# Reading the interface between a minibinder and an SRPBCC protein

The starting design was a three-helix minibinder of 75 residues, set against an SRPBCC family protein from Actinomycetota.

Target sequence: MPSITVNVVLDASPEEVWADIENISTHPEWMEDAVSIAFTSDQQSGTGTEFDCATAIGPFRLTDHMEITSWVPAAEMGVRHVGLITGTGVFYLRPIGPAESATQTSFEWTERLIFPWWLGGPLGATAAKPVLRHVWRTNLKNLQQRYL

Starting binder sequence: REFLDREEFRRAVREDAEEFVSAAEKALKRDPSPKRAIRFWADLFAFFADWINEYDPDLSEILRDAARRLRRILR

A model of the two together, with the target as the first chain:
Amino acid sequence: MPSITVNVVLDASPEEVWADIENISTHPEWMEDAVSIAFTSDQQSGTGTEFDCATAIGPFRLTDHMEITSWVPAAEMGVRHVGLITGTGVFYLRPIGPAESATQTSFEWTERLIFPWWLGGPLGATAAKPVLRHVWRTNLKNLQQRYL
Amino acid sequence: REFLDREEFRRAVREDAEEFVSAAEKALKRDPSPKRAIRFWADLFAFFADWINEYDPDLSEILRDAARRLRRILR
């Protein structure tokens, strides 16, 4: 299954970055493709949290249904995509230098997506890579700006 | 220190686009069934090229070139 990985160095500790991103409702503030988030579970954080993200990429619009599948503070936030497009995504946070004194984070975002047949299935996943790589790298640039 | 090498990023996008164009050409030689899906992506590539052109014209050209190539194999 093809994957898309984008990375950035953030000028904040993993704990500071996590304190920001653990509030899922704030993701539209830095993700240009995330128009809005609506929780569909009672909980709004932690494993098992479910939400819908209204997603817009250029003229393309869809609702991305997601469930949090891993939640390791300051280290990992993983999701499963459910619905029209399925697959998995994960944010990895790692300290740069000694963990106890780190002031920067290596942030990695990896996605593995499966497209429906009318979007080409595996061919569609390959087709989406250049666009999504650009969109997600732009999102990481926006995230980086939050810690200047 | 740089959040990402811009040329390295454009190279990755170009490689992704080349992979898709190659896969689309091979799929169509075997069977016309993916033709509509490939046309959809060609049009979407052209839209995204226009959308990003003011921000990164070199990246825009990568997507536009892919769209043109896809449209040629669809004829």

The binder's first helix lay along a helical stretch of the target, pairing acidic side chains with the target's Lys129 and Arg133. Its second helix, rich in aromatic residues, covered hydrophobic surface between target Phe115 and Val131 and reached a neighbouring patch from Ile57 to Phe60. The third helix rested leucines on target Pro130 and His134.

All structures and binding effects described here were computed, not measured.

## 1. Position 23

Tyrosine in place of Ala23, in the binder's first helix, lowered predicted affinity relative to the starting design. The alanine had only grazed target Leu123, and the mutant could not be placed reliably on the target. There may have been too little room for a large ring.

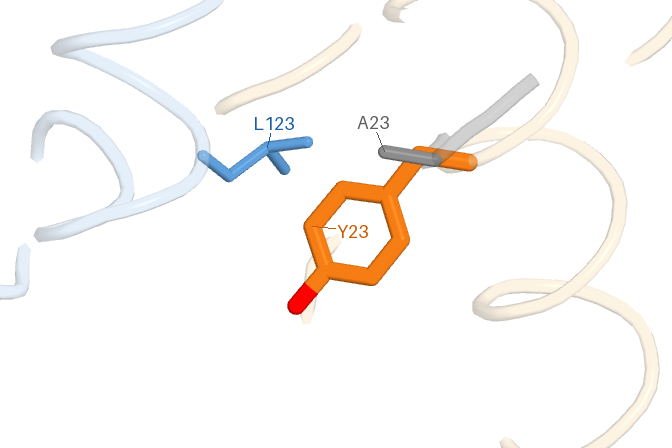
Tyrosine in place of Ala23 near target Leu123, with the old side chain gray, the new one orange and the target's residues blue. These views use one predicted model apiece and draw its polar contacts as dashes; the description keeps to bonds found in a majority of the models.

## 2. Positions 51 and 55

With phenylalanine in place of Trp51 and isoleucine in place of Tyr55, both in the second helix, predicted affinity was about the same. The tryptophan's contact with target Gly58 disappeared, while position 55 had no lasting partner before or after. Neither original ring seemed essential, but the starting design stayed.

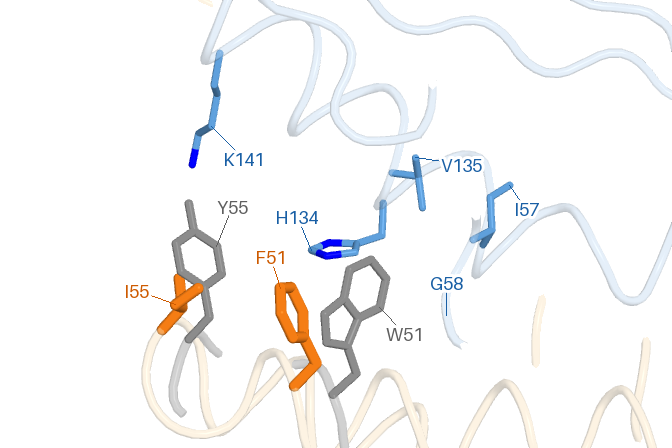
Phenylalanine in place of Trp51 and isoleucine in place of Tyr55, with target Ile57, Gly58 and His134.

## 3. Position 41

Methionine in place of Trp41 gave lower predicted affinity. From the second helix, the tryptophan had nestled among target Phe115, Gly124, Ala127 and Ala128 and hydrogen-bonded to the backbone of Leu119. The mutant's placement was uncertain, but methionine lacks both the broad ring and its hydrogen-bond donor, a plausible reason for the loss.

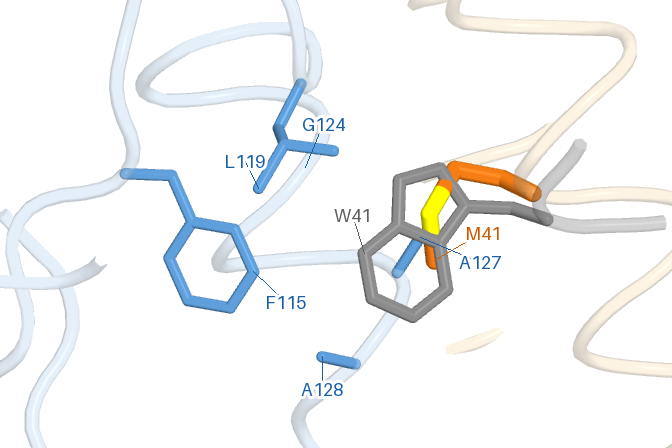
Methionine in place of Trp41, among target Phe115, Leu119, Gly124, Ala127 and Ala128.

## 4. Position 19

Predicted affinity fell with glycine in place of Glu19. This first-helix glutamate had leaned on target Thr126 and formed a salt bridge with Lys129. No dependable arrangement emerged for the mutant. Glycine cannot make that bridge and tends to loosen helices, so either effect could have contributed.

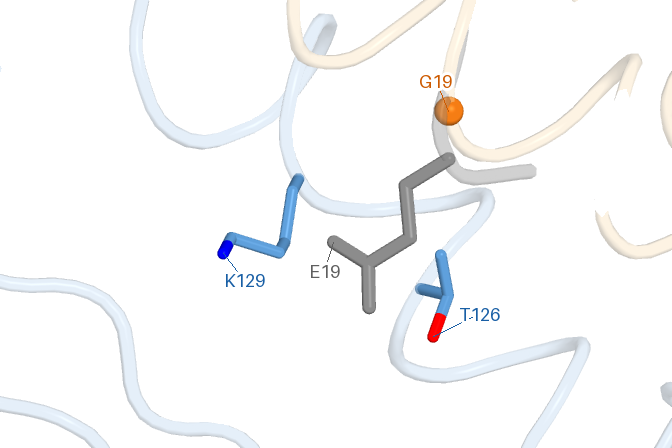
Glycine in place of Glu19, beside target Thr126 and Lys129.

## 5. Position 12

Glutamate in place of Ala12, in the first helix, left predicted affinity essentially unchanged. Alanine had sat against target Arg133, whereas glutamate merely brushed Arg133 and Arg137, and binder Leu63 lost contact with target Pro130. Bringing opposite charges close produced no salt bridge, and the swap was not kept.

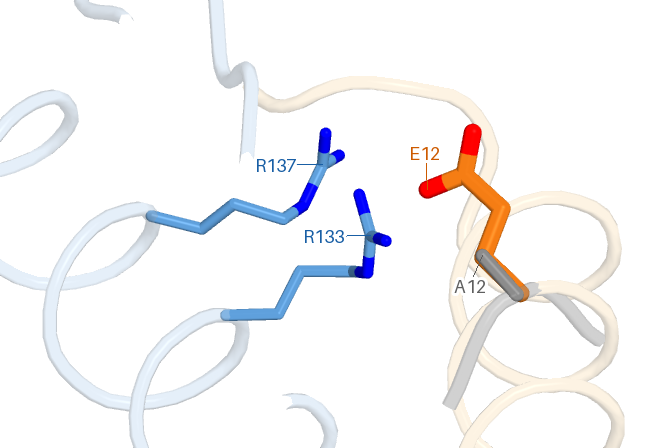
Glutamate in place of Ala12, near target Arg133 and Arg137.

## 6. Positions 3 and 37

This mutant carried tyrosine in place of Phe3 and lysine in place of Ala37, and its predicted affinity was lower. In the first helix, Phe3 had touched target Val8, Lys141 and Gln144; in the second, Ala37 had touched target Leu119. A charge beside that leucine may have been unwelcome, but with paired swaps and an unreliable structure the cause stayed open.

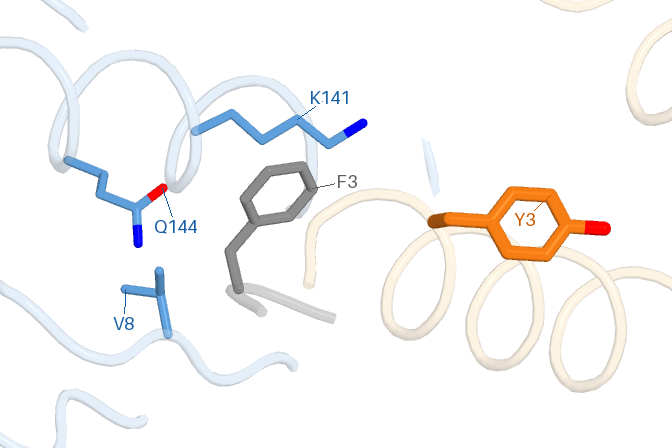
Tyrosine in place of Phe3, laid onto the earlier design's pose beside target Val8, Lys141 and Gln144.

## 7. Position 3

Proline in place of Phe3 made little difference to predicted affinity. Removing the ring that had met target Val8, Lys141 and Gln144 thus seemed to cost little, and proline is often tolerated where a helix begins. That reading was tentative because the mutant's placement was uncertain. The starting design remained the best design so far.

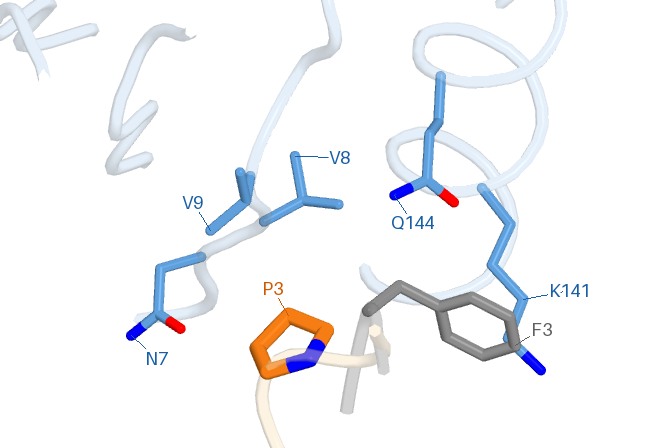
Proline in place of Phe3, near target Val8, Lys141 and Gln144.

## 8. Positions 16 and 34

Valine in place of Asp16, together with lysine in place of Pro34, reduced predicted affinity. The first-helix aspartate had lain against target Pro130 and formed salt bridges with Lys129 and Arg133, while the loop proline had hardly reached target Leu123. Losing the acid was a plausible cause, although the swaps were not separated and the new contacts were unresolved.

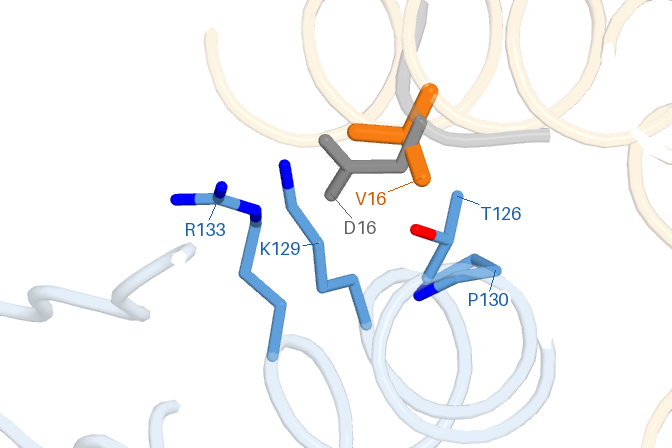
Valine in place of Asp16, laid onto the earlier design's pose near target Lys129, Pro130 and Arg133.

## 9. Position 45

Tyrosine in place of Phe45, in the second helix, made predicted affinity far higher. The ring still lay on target Ala127, Pro130 and Val131, and it gained a hydrogen bond to the backbone of Ala127. Binder Phe48 also took over from Ile52 in touching target His134. The hydroxyl probably helped by adding a polar anchor without sacrificing packing. This mutant became the best design so far.

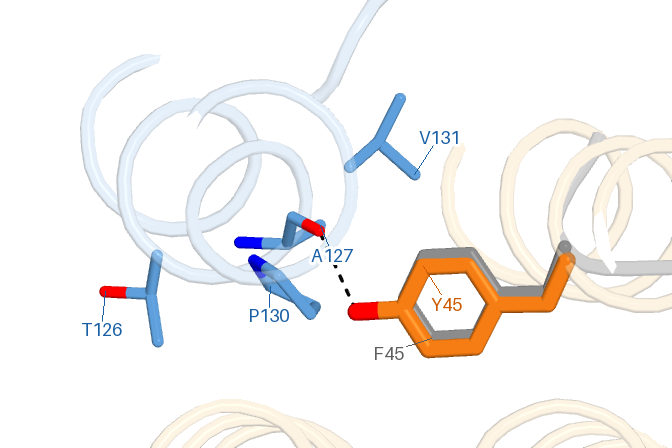
Tyrosine in place of Phe45, with target Thr126, Ala127, Pro130 and Val131.

## 10. Position 20

Leucine in place of Phe20 sent predicted affinity far below that of the best design so far. The first-helix ring had spanned target Leu123, Thr126 and Ala127, and the mutant had no trustworthy placement. Leucine is also hydrophobic, so the size or flat face of the ring probably mattered.

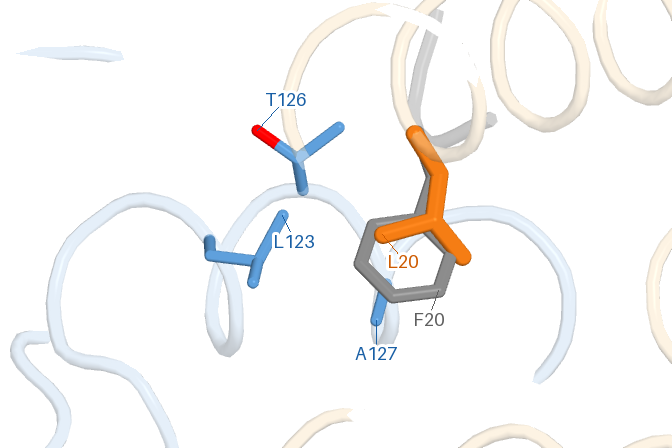
Leucine in place of Phe20, beside target Leu123, Thr126 and Ala127.

## 11. Positions 3 and 45

With leucine in place of Phe3 and serine in place of Tyr45, predicted affinity dropped sharply. Phe3 by then only skimmed target Asn7 and Arg137, whereas Tyr45 supplied both packing and the hydrogen bond to target Ala127. The mutant's contacts were uncertain. Since position 3 had earlier tolerated proline, suspicion fell on the short serine, though it was not tested alone.

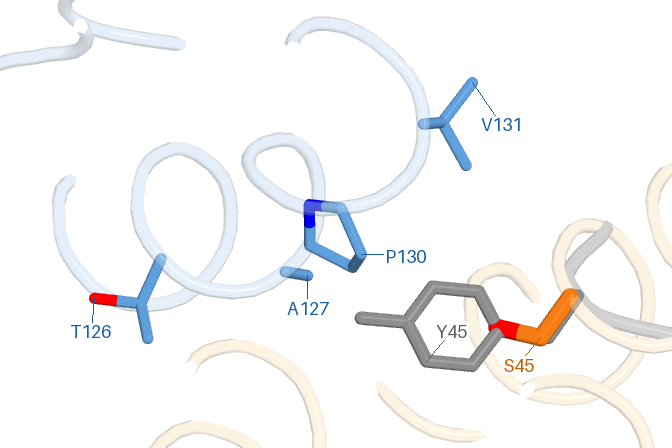
Serine in place of Tyr45, laid onto the earlier design's pose near target Ala127, Pro130 and Val131.

## 12. Position 59

Predicted affinity rose with phenylalanine in place of Leu59, in the binder's third helix. Leucine had touched only target His134, and the ring reached Pro130 too. Binder Asp56 gained a hydrogen bond to that histidine, while binder Phe48 lost contact with it. The larger side chain apparently covered this surface better, and the swap was carried forward.

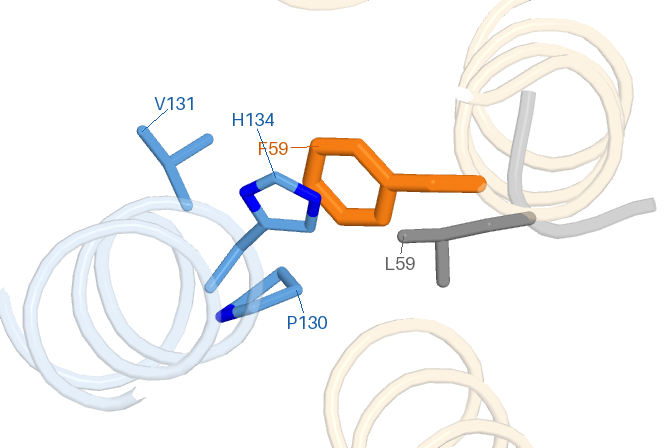
Phenylalanine in place of Leu59, with target Pro130, Val131 and His134.

## 13. Positions 9 and 37

Leucine in place of Phe9 and isoleucine in place of Ala37 together raised predicted affinity. In the first helix, Leu9 kept the contacts with target Arg133, His134 and Arg137; in the second, Ile37 reached target Gly120 as well as Leu119. Binder Phe59 picked up target Val131, and binder Phe40 let go of target Phe60. Fuller packing may have helped, but neither swap could be credited alone. Both were kept.

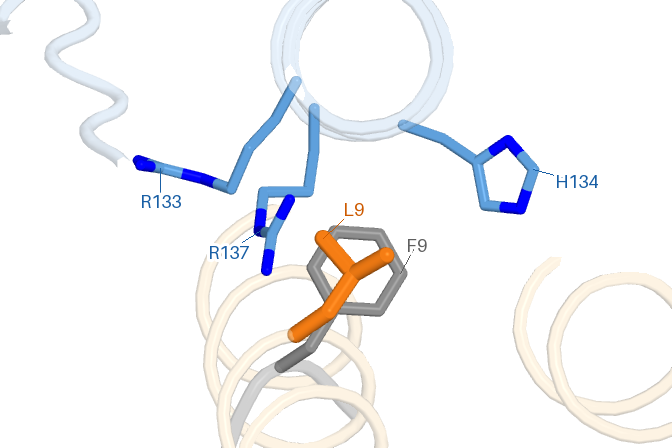
Leucine in place of Phe9, against target Arg133, His134 and Arg137.

## 14. Positions 34 and 45

A mutant with arginine in place of Pro34 and histidine in place of Tyr45 roughly matched the best design so far in predicted affinity. Arg34 traded the proline's faint touch on target Leu123 for a hydrogen bond to the backbone of Gly120. His45 preserved the packing and backbone hydrogen bond at target Ala127, suggesting that another ring with a donor could serve. Neither swap was retained.

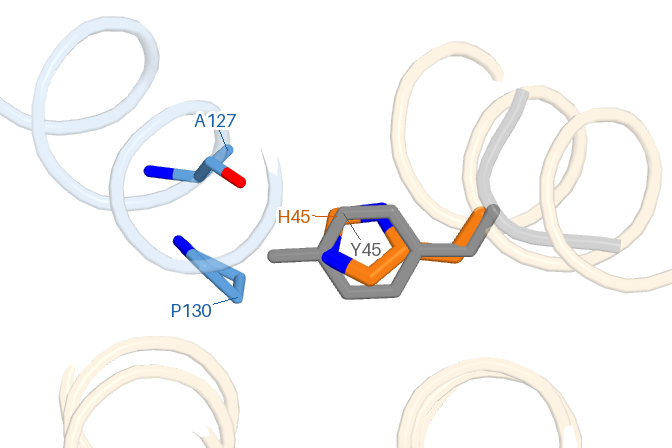
Histidine in place of Tyr45, beside target Ala127 and Pro130.

## 15. Positions 38 and 59

Glycine in place of Ile38, combined with tyrosine in place of Phe59, gave much lower predicted affinity. Position 38, in the second helix, lost its hold on target Leu123, and Tyr59 kept target His134 but not Pro130 or Val131. Binder Asp56 lost its hydrogen bond, and binder Leu63 its contact with target Val131. Thinner hydrophobic packing at either site could have been responsible.

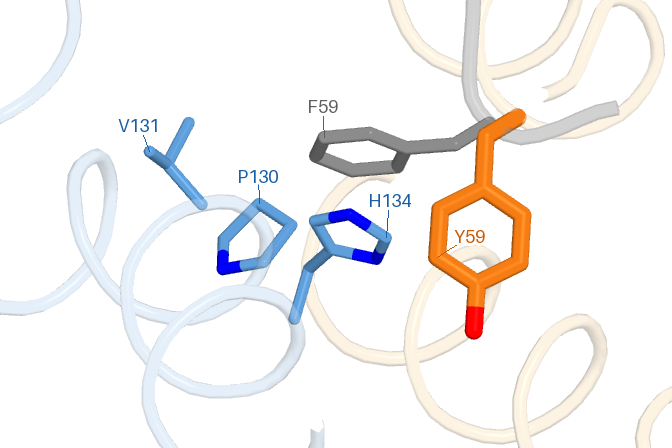
Tyrosine in place of Phe59, near target Pro130, Val131 and His134.

## 16. Positions 44 and 48

Alanine in place of Leu44 and tyrosine in place of Phe48, both in the second helix, brought higher predicted affinity. Position 44 largely withdrew from target Phe60, while Tyr48 kept target Ile57 and Val131 and added Gly58, Pro59 and Phe60. Binder Val13, Ile37 and Trp51 gained contacts with target His134, Trp118 and Pro59, respectively. The smaller alanine may have made room for the ring, and the pair entered the best design so far.

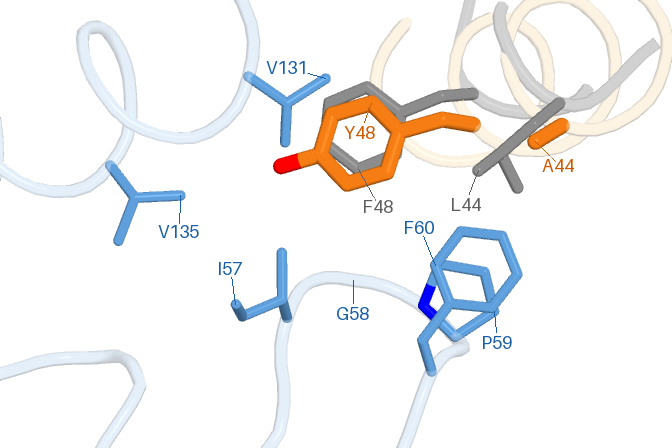
Tyrosine in place of Phe48 and alanine in place of Leu44, with target Ile57 through Phe60 and Val131.

## 17. Position 63

Methionine in place of Leu63, in the third helix, lowered predicted affinity. Leucine had lightly touched target Pro130 and Val131; methionine settled onto Pro130, as did binder Ala17. However, binder Tyr48 lost target Pro59, which may have outweighed those gains.

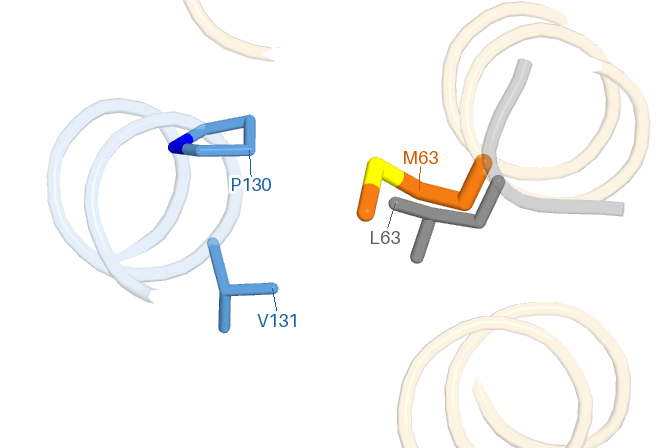
Methionine in place of Leu63, beside target Pro130 and Val131.

## 18. Position 5

Predicted affinity held about level with glutamate in place of Asp5, early in the first helix. Either acid made only glancing contact with target Arg137, so the extra length seemed to offer nothing. The swap was set aside.

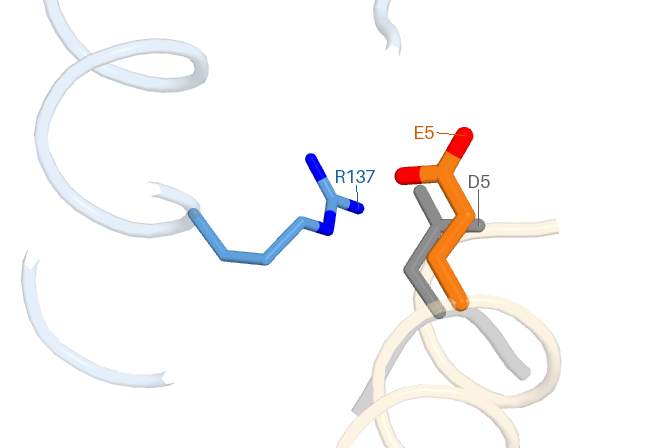
Glutamate in place of Asp5, near target Arg137.

## 19. Positions 16 and 56

With threonine in place of Asp16 and asparagine in place of Asp56, predicted affinity was far lower. Thr16 still touched target Pro130 but lost Lys129 and the salt bridge to Arg133. In the binder's loop, Asn56 kept the hydrogen bond to target His134 but not the packing. Binder Leu9 and Val13 also parted from that histidine, and Val13 from target Arg133. Both mutants lacking Asp16 fared worse, which suggested that its charge mattered, though neither isolated it.

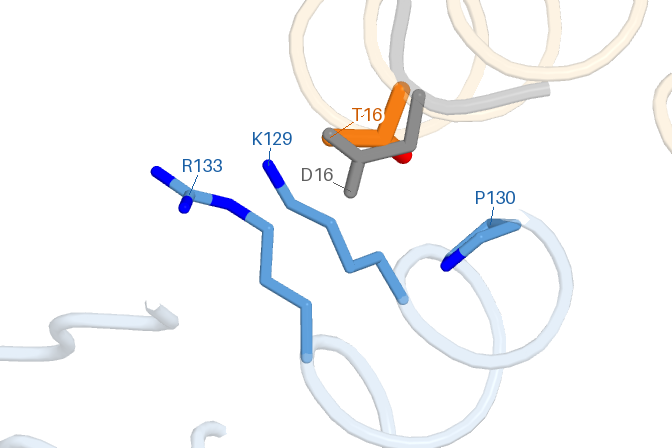
Threonine in place of Asp16, with target Lys129, Pro130 and Arg133.

## The final design and what the predictions favored

The best design overall was mutant 16, with far higher predicted affinity than the start and a confidently modelled interface. It carried leucine in place of Phe9, isoleucine in place of Ala37, alanine in place of Leu44, tyrosines in place of Phe45 and Phe48, and phenylalanine in place of Leu59.

Final binder sequence: REFLDREELRRAVREDAEEFVSAAEKALKRDPSPKRIIRFWADAYAFYADWINEYDPDFSEILRDAARRLRRILR

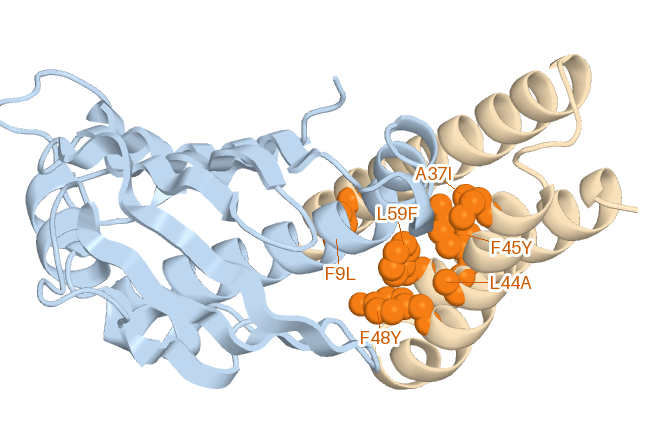
The whole final complex, with the target pale blue, the binder pale orange and the side chains that differ from the start as orange spheres.

The predictions favored an aromatic core on the binder: Phe20 over target Leu123, Thr126 and Ala127, and rings at positions 41 and 45 that could both pack and donate hydrogen bonds to the target's backbone. Tyrosine at 45 gave the clearest single gain, and histidine appeared workable in a paired swap.

Around that core, they favored phenylalanine at binder position 59 against target Pro130, Val131 and His134, and binder Tyr48, accompanied by the small Ala44, against target Ile57 through Phe60. Aliphatic side chains at binder positions 9 and 37 did well together. Acids at 16 and 19 complemented target Arg133 and Lys129, while binder Asp56 hydrogen-bonded to target His134.

Binder positions 3, 5, 12, 51 and 55 showed some tolerance for change. The predictions argued against a bulky ring at 23, against giving up the rings at 20 and 41, and against glycine at 19. On the less direct evidence of paired swaps, they also discouraged a neutral residue at 16, lysine at 37, glycine at 38, serine at 45 and tyrosine at 59.